Researcher: The target is a chromosome segregation ATPase from Cyanobacteriota, possibly a single domain of it, with this sequence: MLYLAQVQKKEISGEISLQLLACQNSDETWAMLFQETVLTLPPDFTQNVLNEGMLVLTDISENSQVLHIQTATNWVLELVQKYLTTGFTPDFLQQEADKAEGWRQSLTLQSQELSRRLIEVEARREQIQNLEAKLQQEKQLLESSIAQLTTPPATPPI

The starting design is a 65-residue minibinder: STPLEQRLLRAVVLKLLAYITARKRYRNMEDESPEEQIRIKEDFVDGYRDLMLAIKAFIEELARS

The two are predicted to dock like this:
């Protein structure tokens, strides 16, 4: 499985480990790893090219064995070129964030309207259920009344 | 690079991956319920906003150093 990881280097031992940050689920989808999952590299791995804080792509087996490590730098640049526009100034980035906030507010209004419609549908469903119950009760009373009419009266009226 | 620069760069990369994931779900949402489509849109918009702010913070920190 492919992971994004950050290199950790212990000051005293010089031991190198990988903090796993994200895992690729499928093509173009990633799961964030919120638990601090740390994988210690075996000593025979080439650790002298890995520095504290470095971001790496690593292929890890189901047995938690590191199969391959490479720097993430070129890969991140390719992702930026593929998914983002160029010309990132702080003012432009703030403007895009403000536009996204406007879109988010519109979605909140849509969610509130959907919730109101669901409440109305549920209330209408309950009204139909109550009417069905009342109709069944009236049907039972009518059937009882018909049965009484088929029983001969004890004294005929005049 | 400083520990702050490293943390900000890590944030950019993680937000980029979250954005890419949310973008794909947004593009493929046509068979989802109306409630789920709203959640997918929210994740996509939130992912985009968070990514823009992460990049901004990183660039501003680089300018201070």
């Amino acid at each position: 499985m492919l992971y994004l990881a950050q290199v950790q280097k212990k000051e005293i031992s010089g031991e190198i480990s990988l903090q796993l940050l994200a895992c690729q689920n499928s093509d173009e989808t990633w799961a964030m790893l919120f638990q601090e999952t740390v994988l210690t590299l075996p000593p025979d791995f080439t650790q002298n090219v890995l520095n504290e804080g470095m971001l790496v792509l690593t292929d890890i087996s189901e047995n938690s064995q590191v199969l391959h490590i490479q720097t993430a730098t070129n890969w991140v640049l390719e992702l930026v070129q593929k998914y983002l526009t160029t010309g990132f100034t702080p003012d432009f980035l703030q403007q895009e964030a403000d536009k996204a906030e406007g879109w988010r507010q519109s979605l909140t209004l849509q969610s509130q309207e959907l919730s109101r419609r669901l409440i109305e549908v549920e209330a209408r469903r309950e009204q139909i259920q109550n009417l069905e119950a009342k109709l069944q009760q009236e049907k039972q009373l009518l059937e009882s009344s018909i049965a009484q009419l088929t029983t001969p009266p004890a004294t005929p009226p005049i | 690079s400083t520990p702050l620069e490293q943390r900000l760069l890590r944030a950019v990369v993680l937000k980029l991956l979250a954005y890419i994931t949310a973008r794909k779900r947004y593009r493929n949402m046509e068979d989802e319920s109306p409630e789920e489509q709203i959640r997918i849109k929210e994740d996509f918009v939130d992912g985009y906003r968070d990514l823009m702010l992460a990049i901004k913070a990183f660039i501003e920190e680089l300018a201070r150093s």

How does it sit on the target?

Modeller: All the structures and binding outcomes here are computed predictions, not measurements. The binder uses two helices. On the first, Val13, Leu16, Leu17 and Ile20 cover a largely hydrophobic patch that includes the target's Leu4, Trp30, Trp75 and Leu79. The second follows a helical stretch of the target from Pro90 to Leu118, mixing nonpolar contacts with salt bridges.

Researcher: Each trial is compared with the parent sequence, the best design so far. What comes of aspartate in place of Ala11 and tyrosine in place of Arg25?

Modeller: The modelled interface improves, and both substitutions enter the parent sequence. On the first helix, Tyr25 rests against the target's Thr29, whereas arginine has no lasting contact. Position 11 has no steady partner before or after. The ring's new contact is a plausible cause, but the substitutions are not tested separately.

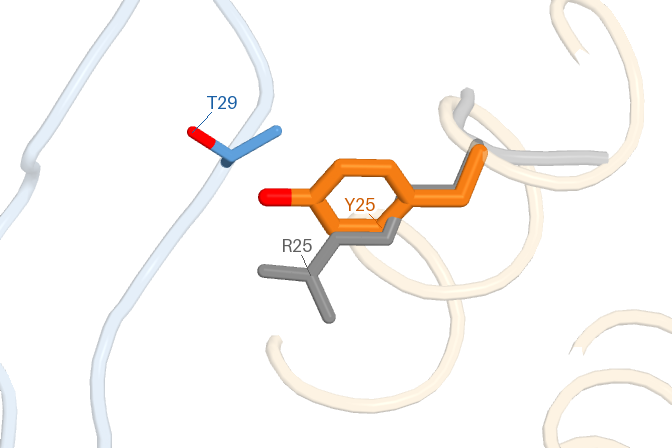
Tyrosine (orange) in place of Arg25 (gray), with the target's Thr29 in blue. Here and below, any dashes link polar atoms that lie close in one sampled model; the text counts only contacts that most of the models share.

Researcher: What about phenylalanine in place of Leu17, with tyrosine in place of Thr21?

Modeller: The modelled interface deteriorates, so neither is kept. Leu17 sits among the target's Leu4, Trp30 and Trp75; phenylalanine leaves Trp75 and reaches Ala22 and Met32. Tyrosine gives up threonine's contact with target Thr29 and its hydrogen bond to the Trp30 backbone. Other first-helix contacts shift too, suggesting that the rings are too bulky here.

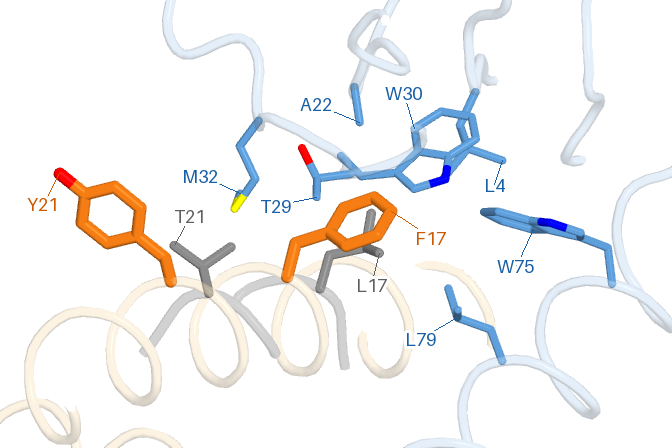
Phenylalanine in place of Leu17 and tyrosine in place of Thr21, with target Leu4, Thr29, Trp30, Met32 and Trp75.

Researcher: And tyrosine in place of Leu17, alone?

Modeller: Here too the modelled interface deteriorates, and leucine stays. Tyrosine trades the target's Leu4, Trp30 and Trp75 for Met32 and Phe34, while the binder's Val13, Leu14 and Leu16 lose contacts. I infer that this hydrophobic pocket fits a branched aliphatic side chain better than a long, rigid aromatic one.

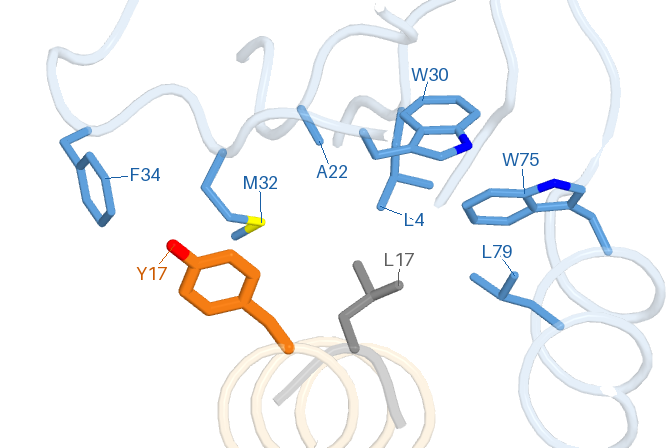
Tyrosine in place of Leu17, with target Leu4, Trp30, Met32, Phe34 and Trp75.

Researcher: How does the design fare with aspartate in place of Ile20 and tryptophan in place of Val45?

Modeller: Its modelled interface deteriorates, and the pair is dropped. Aspartate hydrogen-bonds to the target's Tyr83 but loses isoleucine's contacts with Glu28 and Leu79. On the second helix, tryptophan keeps target Ala100, Trp103 and Arg104 but misses Leu107. Putting a charge on a hydrophobic patch may be costly, though either substitution could be responsible.

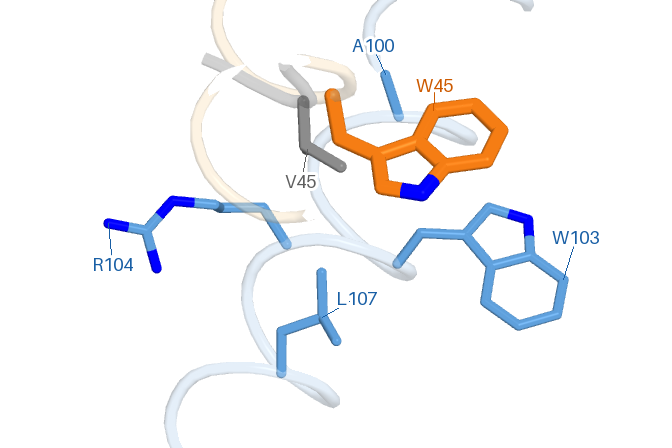
Tryptophan in place of Val45, with target Ala100, Trp103, Arg104 and Leu107.

Researcher: What does tryptophan in place of Glu42 do?

Modeller: It leaves the modelled interface about the same and is not adopted. This second-helix glutamate touches the target's Leu107 and forms a salt bridge with Arg104. Tryptophan touches both and extends to Thr108 and Ser111, but cannot form the bridge. The gains and losses may cancel.

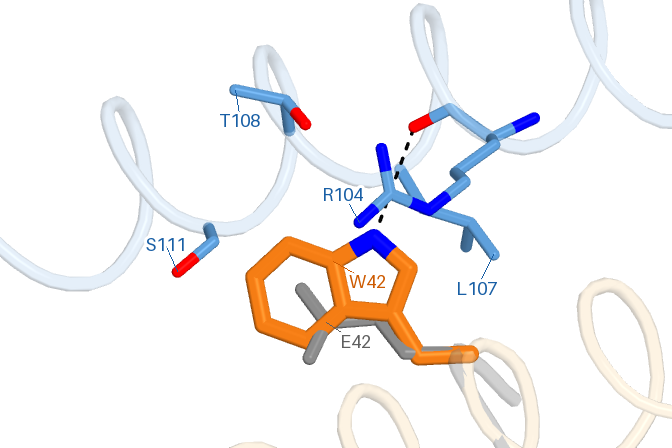
Tryptophan in place of Glu42, with target Arg104, Leu107, Thr108 and Ser111.

Researcher: And phenylalanine in place of Glu42?

Modeller: With that, the modelled interface improves, and Phe42 joins the parent sequence. It lies against the target's Arg104 and Leu107, again without the salt bridge. A compact ring may suit leucine and the nonpolar stem of arginine. Tryptophan touches more of the target for no gain, however, so contacts alone do not explain the difference.

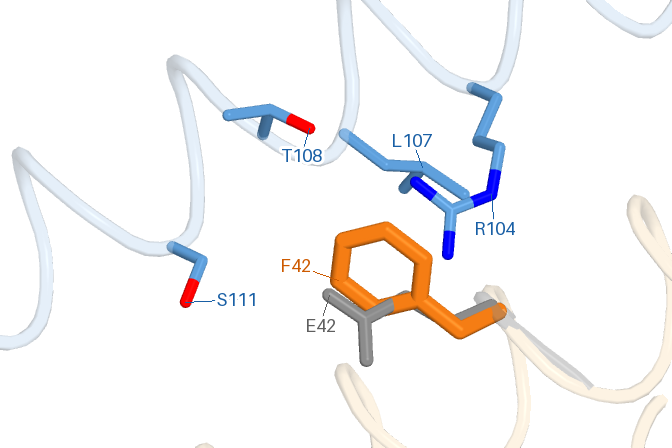
Phenylalanine in place of Glu42, with target Arg104, Leu107, Thr108 and Ser111.

Researcher: Suppose the binder has leucine in place of Val45 and valine in place of Ile55?

Modeller: The modelled interface holds roughly steady, and the parent sequence stands. Leucine keeps the target's Trp103 and Arg104 but loses Ala100 and Leu107. Farther along the second helix, valine keeps target Leu93 but loses Phe88. Both positions remain aliphatic, which may be why the thinner contact is tolerated.

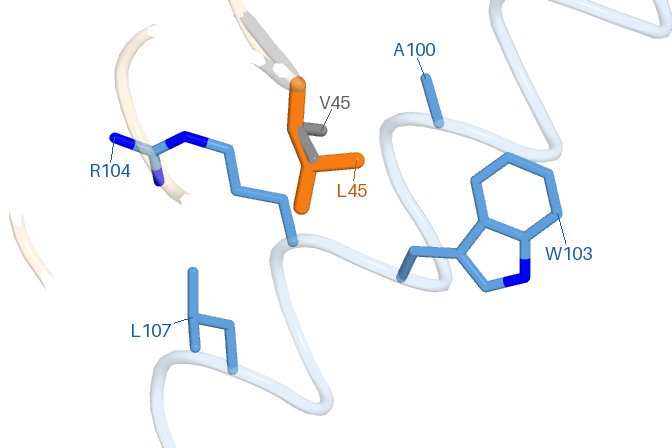
Leucine in place of Val45, with target Ala100, Trp103, Arg104 and Leu107.

Researcher: What happens with methionine in place of Ile38?

Modeller: There is little change in the modelled interface, so isoleucine remains. In the parent sequence it meets the target's Ser111 from early in the second helix, and methionine adds Gln110. A longer nonpolar chain probably gains little against these polar neighbours.

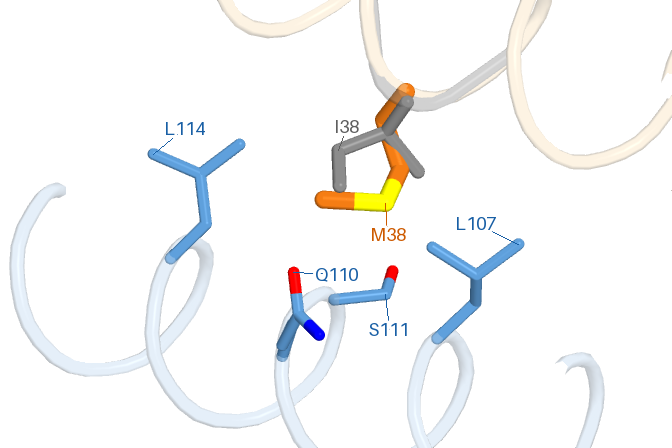
Methionine in place of Ile38, with target Leu107, Gln110, Ser111 and Leu114.

Researcher: How about leucine in place of Lys56?

Modeller: The modelled interface is much as before, and lysine is retained. Near the end of the second helix, both side chains touch the target's Pro90 and Leu93, though only lysine reaches Gln94. Leucine seems able to stand in for lysine's hydrocarbon stem, even as the binder's Ile59 and Glu60 lose touch with Pro90.

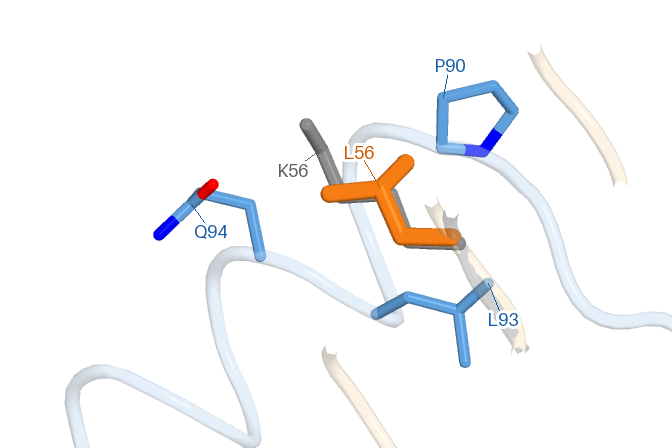
Leucine in place of Lys56, with target Pro90, Leu93 and Gln94.

Researcher: One helical turn back, what of valine in place of Met52?

Modeller: That makes no real difference to the modelled interface and is not carried forward. Valine meets the target's Leu93, Glu96 and Ala97 just as methionine does, so the longer side chain appears unnecessary for reaching them.

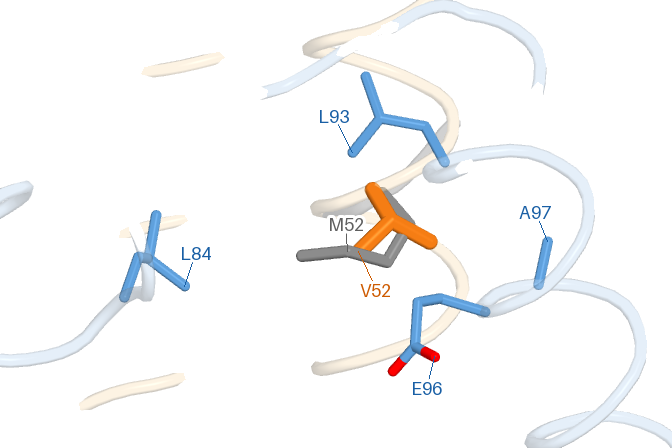
Valine in place of Met52, with target Leu84, Leu93, Glu96 and Ala97.

Researcher: On the first helix, what follows from methionine in place of Ile20?

Modeller: The modelled interface stays about level, and the parent sequence keeps isoleucine. Either residue lies against the target's Leu79 and Tyr83, although with methionine the binder's Gln6 and Val13 lose contacts. Set beside the aspartate trial, this suggests that nonpolar character matters more here than exact shape.

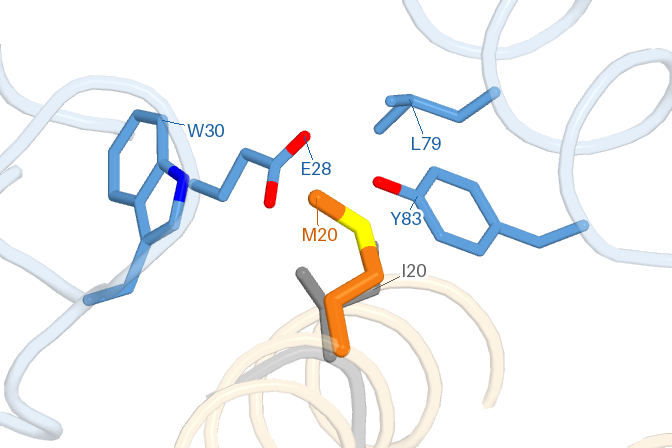
Methionine in place of Ile20, with target Glu28, Trp30, Leu79 and Tyr83.

Researcher: What does tyrosine in place of Leu17 do now that the parent sequence carries Phe42?

Modeller: The modelled interface deteriorates sharply, and leucine is kept. Tyrosine again abandons the target's Leu4, Trp30 and Trp75, this time touching only Met32. The binder's Gln6 also loses its hydrogen bond to the backbone of target Glu52, and binder Ile20 parts from target Leu79. A poor fit in this pocket seems to disturb much of the helix.

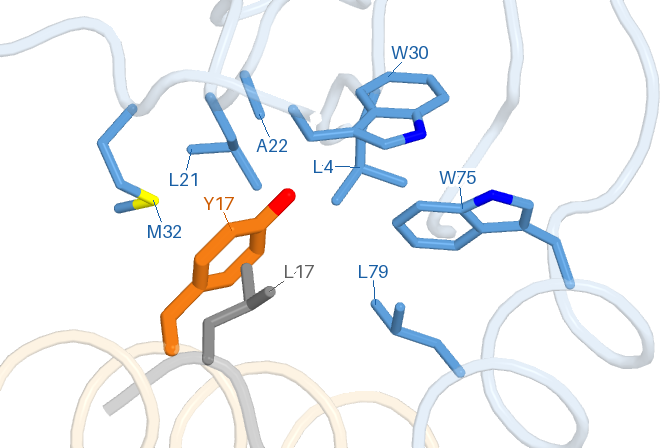
Tyrosine in place of Leu17, with target Leu4, Trp30, Met32 and Trp75.

Researcher: And alanine in place of Val12?

Modeller: This improves the modelled interface, so Ala12 becomes part of the parent sequence. Neither residue is in sustained contact with the target, so contacts do not explain it. Alanine generally favors a helix more than the beta-branched valine does, and might steady the first helix.

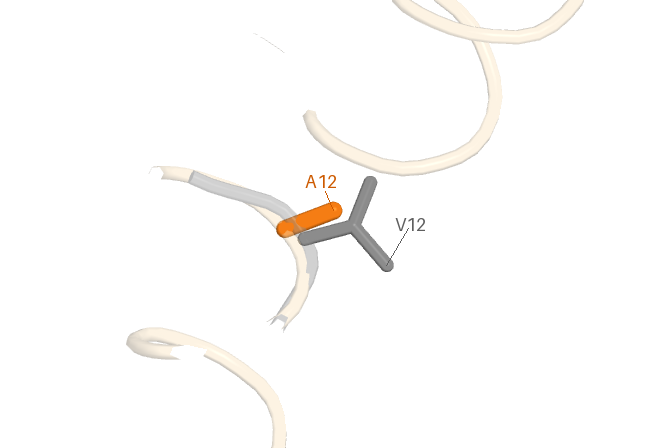
Alanine in place of Val12, with no target residue near enough to be drawn.

Researcher: What is the result of alanine in place of Tyr48, together with valine in place of Ile55?

Modeller: The modelled interface deteriorates, and both are set aside. From the middle of the second helix, Tyr48 hydrogen-bonds to the target's Glu96 and leans against Trp103; alanine reaches neither. Valine again loses target Phe88. Since Val55 is tolerated alongside Leu45, the missing tyrosine is the likelier cause, though this trial does not isolate it.

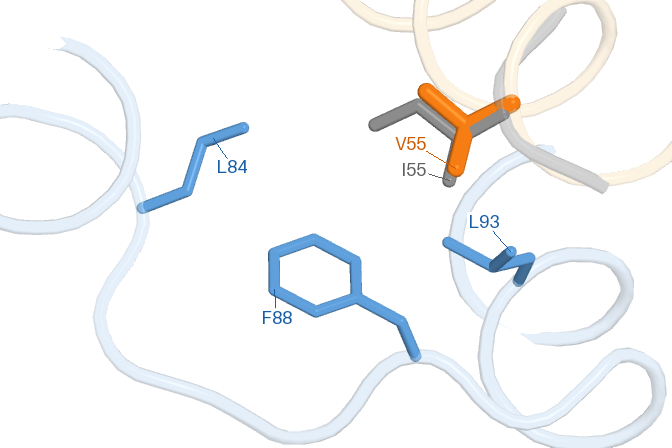
Valine in place of Ile55, with target Leu84, Phe88 and Leu93.

Researcher: How do valine in place of Gln6 and lysine in place of Val45 fare in the binder?

Modeller: Together they make the modelled interface deteriorate, so the parent sequence is unchanged. Valine still touches the target's Gly53, but its side chain cannot hydrogen-bond to the Glu52 backbone. Lysine retains only target Trp103, losing Ala100, Arg104 and Leu107. The lost bond could matter, as could a positive charge near that arginine.

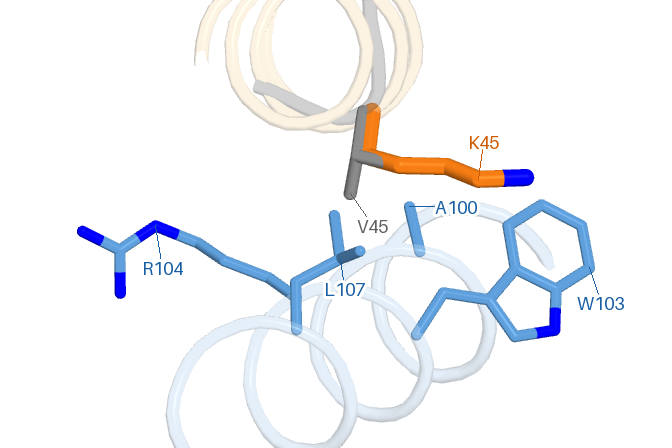
Lysine in place of Val45, with target Ala100, Trp103, Arg104 and Leu107.

Researcher: What about phenylalanine in place of Leu51 and tyrosine in place of Lys56?

Modeller: The modelled interface deteriorates with this pair, and neither goes forward. Phenylalanine meets the target's Leu84, as leucine does. Tyrosine keeps target Pro90 and Leu93 but loses Gln94. Leucine at position 56 loses that same contact harmlessly, so the bulk of one or both rings is a more plausible cause.

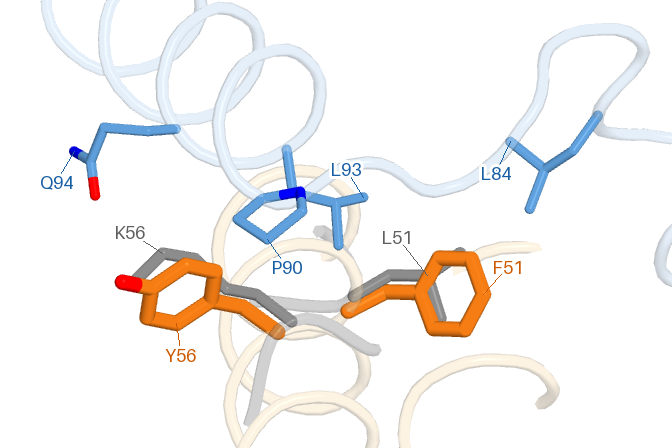
Tyrosine in place of Lys56 and phenylalanine in place of Leu51, with target Leu84, Pro90, Leu93 and Gln94.

Researcher: And isoleucine in place of Leu14, with leucine in place of Thr21?

Modeller: The modelled interface deteriorates markedly, and both are discarded. The binder's Leu14 rests on the target's Leu21, whereas isoleucine only grazes target Met32. Leucine at binder position 21 keeps target Thr29 but has no hydroxyl to bond with the Trp30 backbone. The binder's Val13 and Leu17 also lose target Leu4, so either substitution, or both, may unseat the first helix.

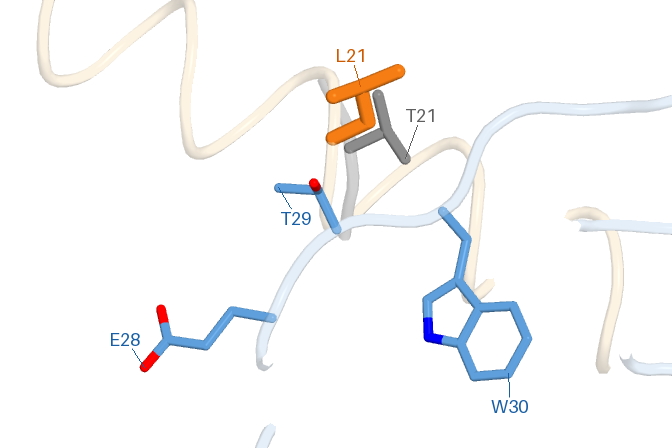
Leucine in place of Thr21, with target Glu28, Thr29 and Trp30.

Researcher: What does arginine in place of Tyr48 give?

Modeller: The modelled interface comes out about equal, and tyrosine stays. Arginine replaces the hydrogen bond to the target's Glu96 with a salt bridge. It loses target Trp103, but the binder's Tyr26 and Phe44 now touch that ring, which may compensate.

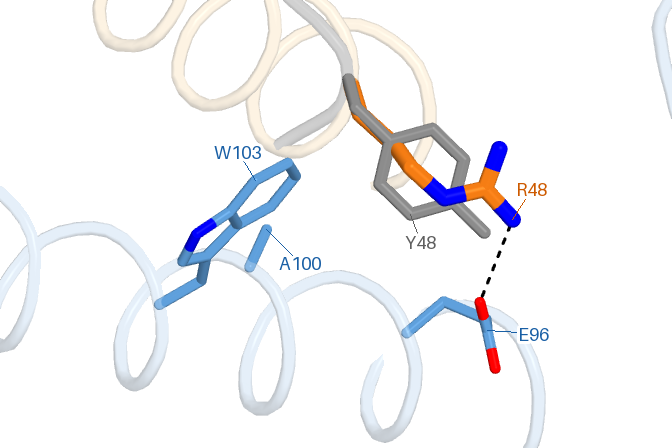
Arginine in place of Tyr48, with target Glu96, Ala100 and Trp103.

Researcher: Which design ranks best overall?

Modeller: The one carrying Asp11, Ala12, Tyr25 and Phe42. Its interface is confidently predicted and ranks far above that of the starting design. Its sequence is: STPLEQRLLRDAVLKLLAYITARKYYRNMEDESPEEQIRIKFDFVDGYRDLMLAIKAFIEELARS

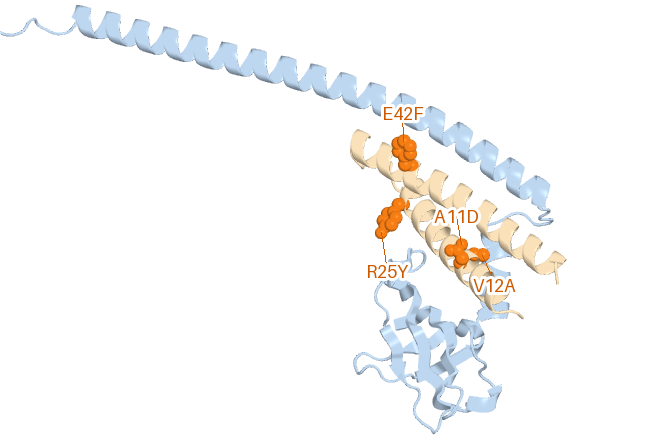
The whole final complex, with the target pale blue, the binder pale orange and the side chains that differ from the start as orange spheres.

Researcher: So what does this target want from a binder?

Modeller: On the binder's first helix, the predictions favor an aliphatic face of Val13, Leu14, Leu16, Leu17 and isoleucine or methionine at 20, with Leu17 seated among the target's Leu4, Trp30 and Trp75. The binder's Gln6 and Thr21 flank that face with hydrogen bonds to the target backbone, although both are changed only in paired trials. Alanine is favored at binder position 12, as are Asp11 and Tyr25 taken together.

On the second helix, they favor phenylalanine at 42 against the target's Arg104 and Leu107, a modest aliphatic residue at 45, and tyrosine or arginine at 48 to engage target Glu96. Binder positions 38, 52, 55 and 56 accept the nonaromatic hydrophobic alternatives tried, without gain.

The clearest thing to avoid is tyrosine at binder position 17. Paired trials also argue, less directly, against phenylalanine there, isoleucine at 14, larger residues at 21, aspartate at 20, lysine or tryptophan at 45, valine at 6, alanine at 48, and rings at both 51 and 56.